Scientist: The target is a bacterial ATP-binding protein: MAPETKHLEVTLDTHVESVNLAEEMCVRVAEAAGFNEDECYRIGMSVREGVINAFHYGNQEKPEKKIHLEIELTEERMIIHVLDEGRGFRLTDVPDPLAQENLLSTSGRGIFLMKAFMDEFDVHPGKTGGAELVMAKRLPPLGNPTNNRNGSASNSGAPHQEA

The starting nanobody, numbered sequentially rather than by an antibody scheme, is: QWQLVESGGGLVQAGGSLRLSCTASGFTSIPNMMGWYRQTAGNEREWVAFIFEFGVTVYADSVEGRFTISRDNAKNTVYLQMNSLKPEDTAVYYCAAEYYDYDTLYYYNYWGQGTPVTVSS

Colleague: All structures and outcomes here are computed predictions, not experimental measurements.

Scientist: What does V56W, in the binder's CDR2, do?

Colleague: Predicted affinity decreases sharply. In the parent, the best design so far, V56 rests against the target's Y41 and F117. With tryptophan there, the binder cannot be placed reliably on the target. The large double ring may not fit beside those aromatic residues.

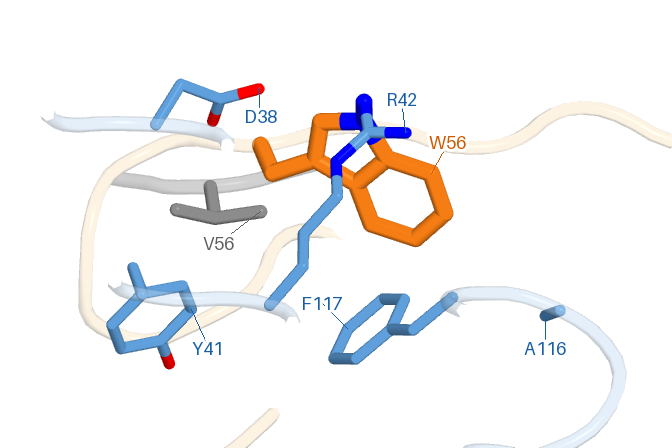
V56W is shown near target Y41 and F117, with the old side chain gray, the new one orange and target residues blue. Only one of the repeated predictions is pictured each time, with dashes for its possible hydrogen bonds; only those that persist from model to model count as bonds in the text.

Scientist: And going smaller, with V56G?

Colleague: That is also a far poorer predicted binder, with no dependable binding arrangement. Glycine removes the side chain that meets target Y41 and F117 and makes the backbone more flexible. Either effect could contribute.

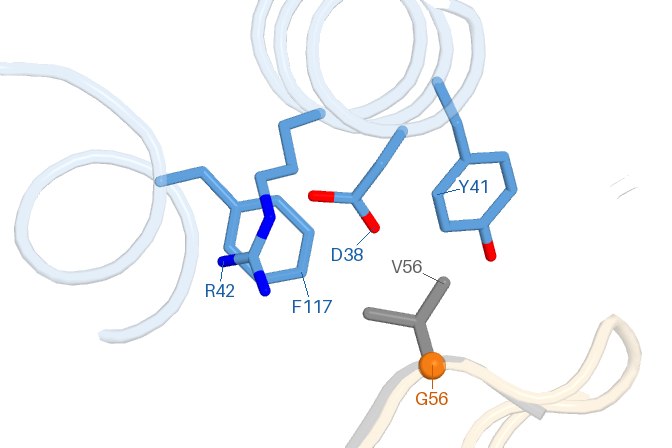
The V56G variant is laid onto the parent's pose, beside target D38, Y41, R42 and F117.

Scientist: How about V56L?

Colleague: Predicted affinity decreases, though less severely, and the placement is again uncertain. Leucine is hydrophobic like valine, but it is longer and branches farther from the backbone. Together, these mutations suggest that the surface at target Y41 and F117 prefers valine's compact shape. V56 stays.

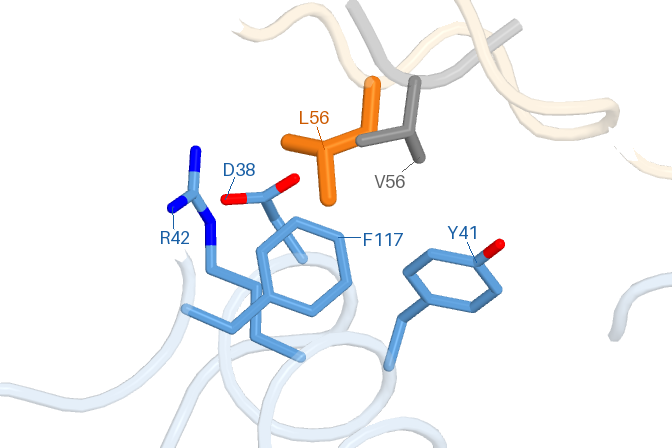
V56L appears with target D38, Y41, R42 and F117.

Scientist: What happens with Y110L, in CDR3?

Colleague: There is a large decrease in predicted affinity. Y110 has no consistent contact with the target, yet the leucine variant has no trustworthy pose, so contacts don't explain this. The tyrosine might support the shape of the binder's own loop, and it is retained.

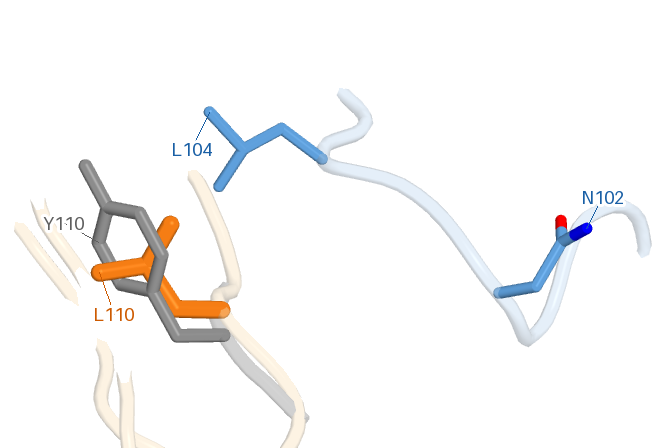
Y110L is shown with target N102 and L104.

Scientist: The next step is Y102F, also in CDR3.

Colleague: Predicted affinity is essentially unchanged. The binder shifts, but either ring only grazes target V16 and R48. The tyrosine hydroxyl therefore seems to contribute little, and the parent stays as it is.

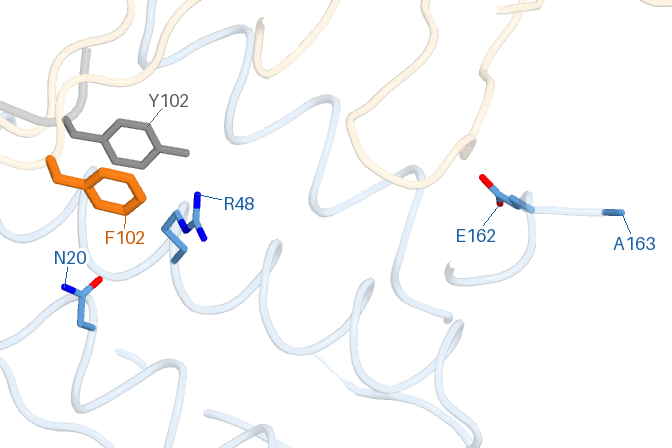
Y102F is shown with target residues including N20 and R48.

Scientist: What about Y102R at the same position?

Colleague: This is a better predicted binder, and it becomes the parent. Where tyrosine only skims the surface, arginine hydrogen-bonds to target N20. Elsewhere, binder F52 gains packing against target Y41, and binder V56 against target R42. The new arginine also lies near the target's positively charged R48, so the added interactions presumably outweigh some repulsion.

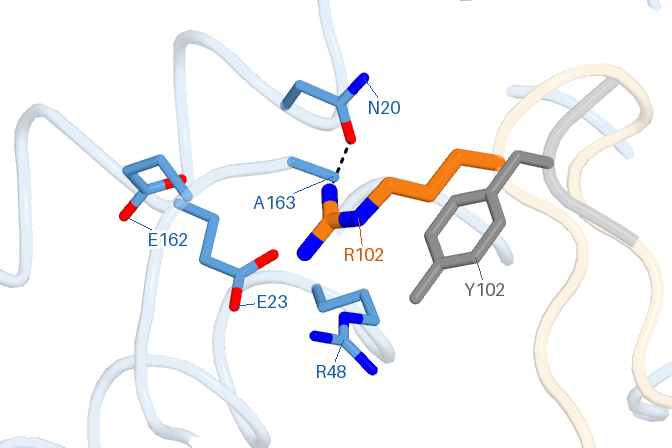
Y102R appears alongside target N20, E23 and R48.

Scientist: Back in CDR2, how does T57D fare?

Colleague: It makes no appreciable difference to predicted affinity. The backbone of T57 hydrogen-bonds to target R42, whereas aspartate has no persistent target contact. That bond may count for little, since its loss is tolerated. The mutation is not carried forward.

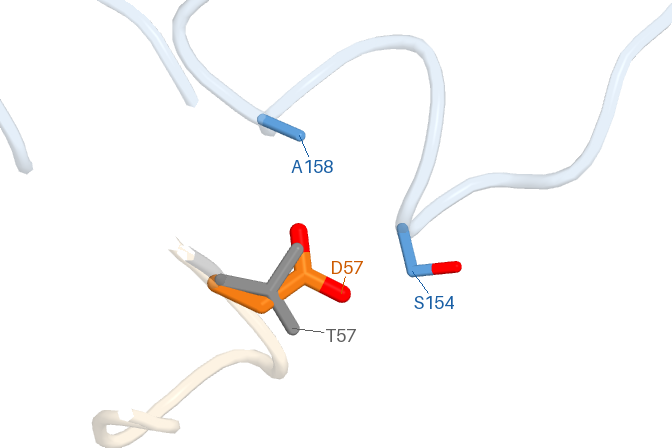
T57D is shown with target S154 and A158, the old binder laid onto the new pose.

Scientist: And F54K, in the same loop?

Colleague: Predicted affinity increases, so K54 joins R102 in the parent. Phenylalanine lies against target E37 and Y41, and lysine keeps the Y41 contact as the binder repositions. Its carbon chain can pack on a ring, while its positive tip plausibly suits the acidic surroundings of target E37, although no salt bridge is evident at this step.

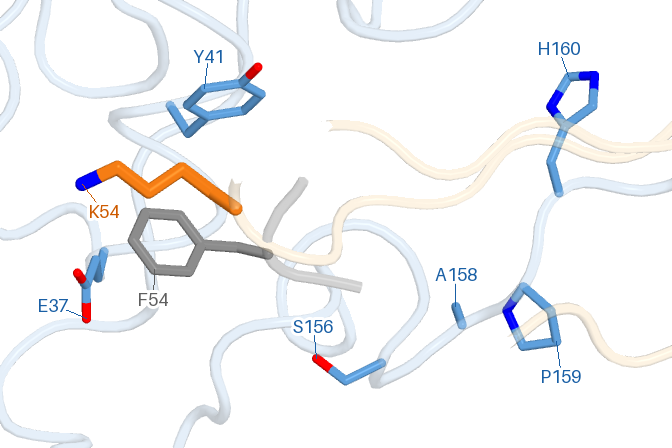
F54K is shown with target residues including E37 and Y41.

Scientist: What does Y107F do in CDR3?

Colleague: It gives a poorer predicted binder. Y107 both packs against and hydrogen-bonds to target E49 and R109. Phenylalanine, in a shifted pose, touches target I52, T106 and R109 but has no hydroxyl to make those bonds. Their loss likely explains the decrease, despite new packing between binder F52 and target M45. Y107 remains.

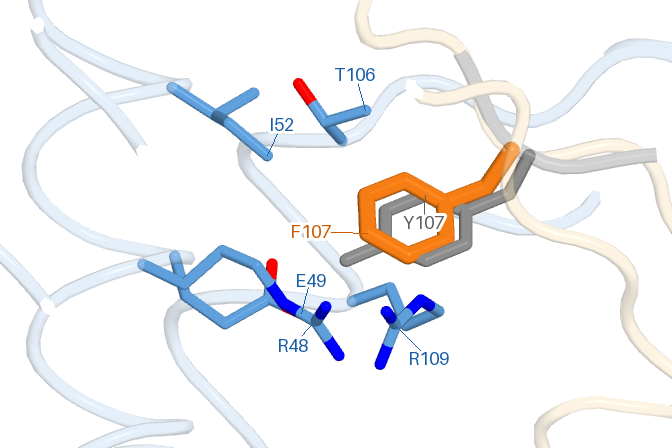
Y107F is drawn among target E49, I52, T106 and R109.

Scientist: And the same mutation next door, Y106F?

Colleague: Predicted affinity holds about level, and the parent is kept. The pose moves, but both rings lie against target H56. Here the ring seems sufficient, which shows how differently neighboring tyrosines can depend on their hydroxyls.

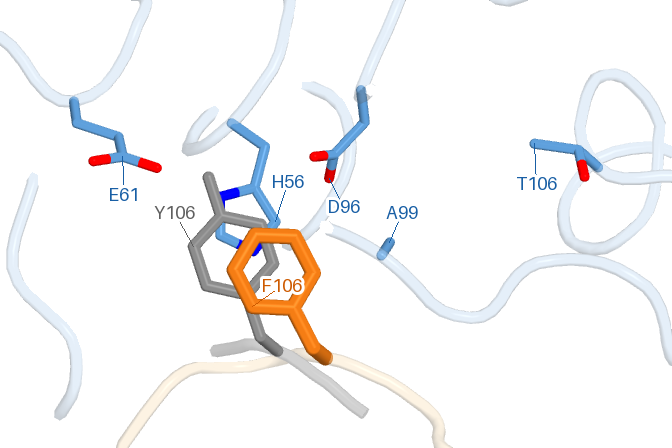
Y106F appears with target residues including H56 and E61.

Scientist: What comes of Y107W?

Colleague: A steep decrease in predicted affinity, so it is set aside. Tryptophan packs against target M45, E49 and R109 and still hydrogen-bonds to E49, but the bond to R109 is gone. The binder moves, its M33 meeting target R109 and its Y100 hydrogen-bonding to target R48, yet these additions don't compensate. Tyrosine's hydroxyl can both donate and accept a hydrogen bond, whereas tryptophan's ring NH only donates. That difference, with the extra bulk, may account for the result.

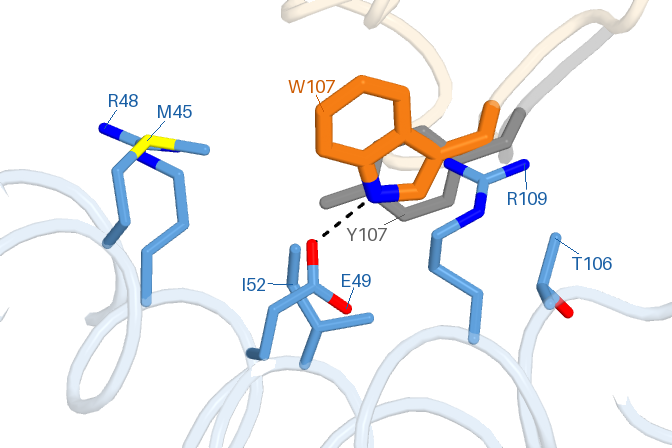
Y107W is shown among target M45, R48, E49 and R109.

Scientist: How does V58L, in CDR2, compare with the parent?

Colleague: Predicted affinity increases, and the mutation is carried forward. Valine touches target F112 and F117. Leucine keeps both and also reaches A116 as the pose adjusts. The longer side chain probably covers this hydrophobic helical surface more fully. The same mutation is unfavorable at binder position 56, so the preferred shape is very local.

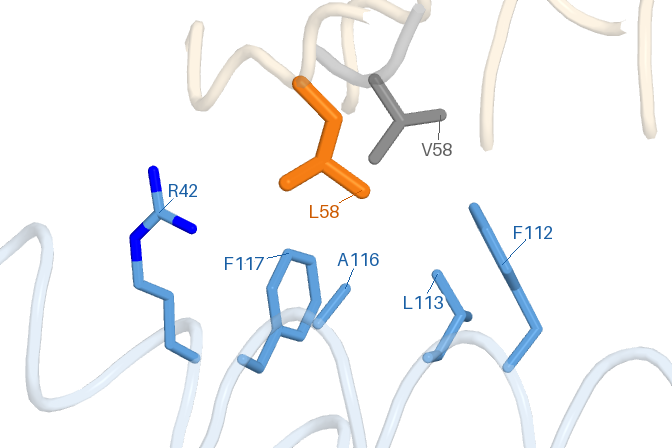
V58L is drawn beside target F112, L113, A116 and F117.

Scientist: What about N109M, in the binder's CDR3?

Colleague: It is about as good a predicted binder as the parent. Asparagine only brushes target N102 and L104, while methionine settles against L104. The pose changes, and the binder's framework residue W47 picks up target P159. Added packing evidently need not bring a net benefit, and N109 stays.

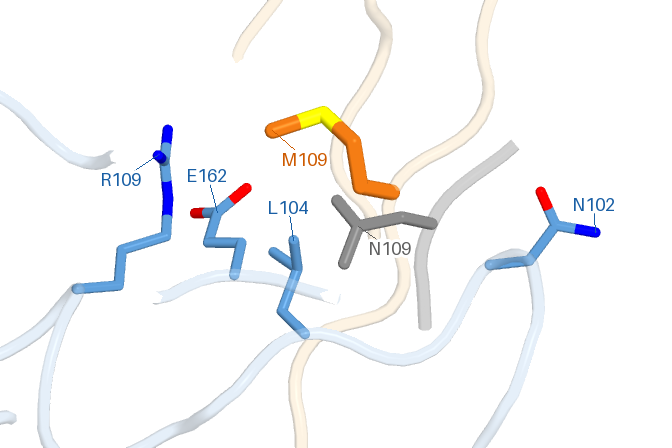
N109M in the binder appears with target N102, L104 and R109.

Scientist: And F50M, in CDR2?

Colleague: Predicted affinity stays much the same. Methionine takes over phenylalanine's contact with target F112, with some movement of the binder. This suggests that a hydrophobic side chain serves here without being aromatic. The parent keeps F50.

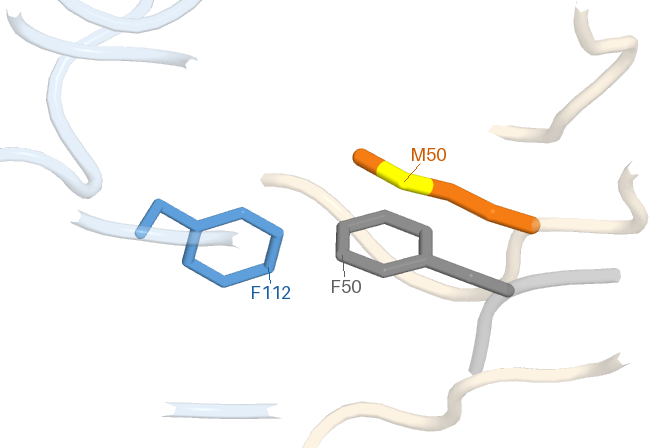
F50M is shown next to target F112.

Scientist: What is the effect of L105F, in CDR3?

Colleague: The result is a poorer predicted binder. Leucine nestles against target V16, V19, F55 and H56, and its backbone hydrogen-bonds to H56. Phenylalanine keeps that packing and adds target I52, but the pose shifts, the backbone bond disappears, and binder Y106 loses its contact with H56. The bulkier ring may push the loop out of alignment, and L105 is retained.

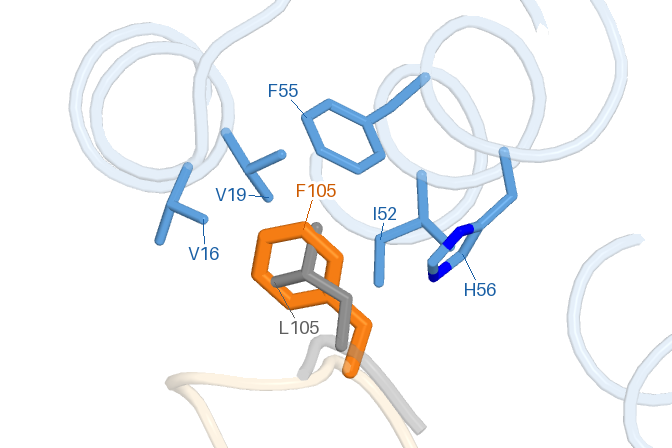
L105F is drawn among target V16, V19, I52, F55 and H56.

Scientist: How about Y108F, farther along that loop?

Colleague: There is no real change in predicted affinity, and the mutation is not adopted. Tyrosine leans on target L103, while phenylalanine makes no lasting target contact. That interaction appears to be dispensable.

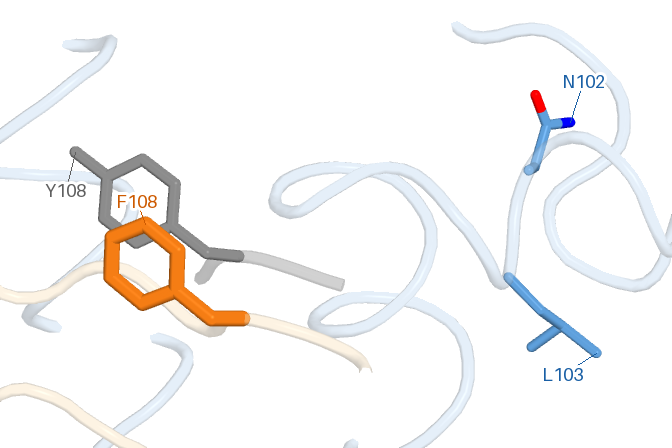
Y108F is shown with target N102 and L103.

Scientist: Which design ranks highest overall?

Colleague: The one carrying F54K, V58L and Y102R. It is a far better predicted binder than the start, and its interface is modelled with confidence, including a salt bridge between binder K54 and target E37. Its sequence is: QWQLVESGGGLVQAGGSLRLSCTASGFTSIPNMMGWYRQTAGNEREWVAFIFEKGVTLYADSVEGRFTISRDNAKNTVYLQMNSLKPEDTAVYYCAAEYYDRDTLYYYNYWGQGTPVTVSS

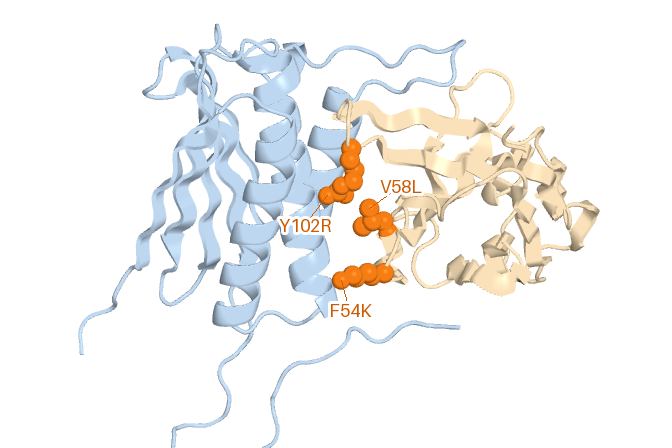
The whole final complex is shown with the target pale blue, the binder pale orange and the side chains that differ from the start as orange spheres.

Scientist: So what does this target want from a binder?

Colleague: The predictions favor closely fitted hydrophobic side chains against the target helices bearing Y41, F112, L113, A116 and F117. The binder supplies W47, F50, F52, V56 and L58. Position 56 does best with compact valine, position 58 benefits from leucine's reach, and position 50 accepts methionine as well as phenylalanine. At position 54, near target E37, lysine is preferred to phenylalanine.

In CDR3, they favor packing combined with well-placed polar groups. Tyrosine at 107 bonds to target E49 and R109, and binder E98 forms a salt bridge with that same arginine, though no step tests it. Leucine at 105 fits against target V16, V19 and F55, while the backbone at binder positions 104 and 105 bonds to target H56. Arginine at 102 reaches target N20, and either tyrosine or phenylalanine serves at 106 and 108.

The binder mutations to avoid, on these predictions, are glycine, leucine or tryptophan at 56, phenylalanine at 105, phenylalanine or tryptophan at 107, and leucine at 110, even though Y110 has no stable target contact. Extra packing looks like a poor trade when it costs hydrogen bonds to target E49, H56 or R109.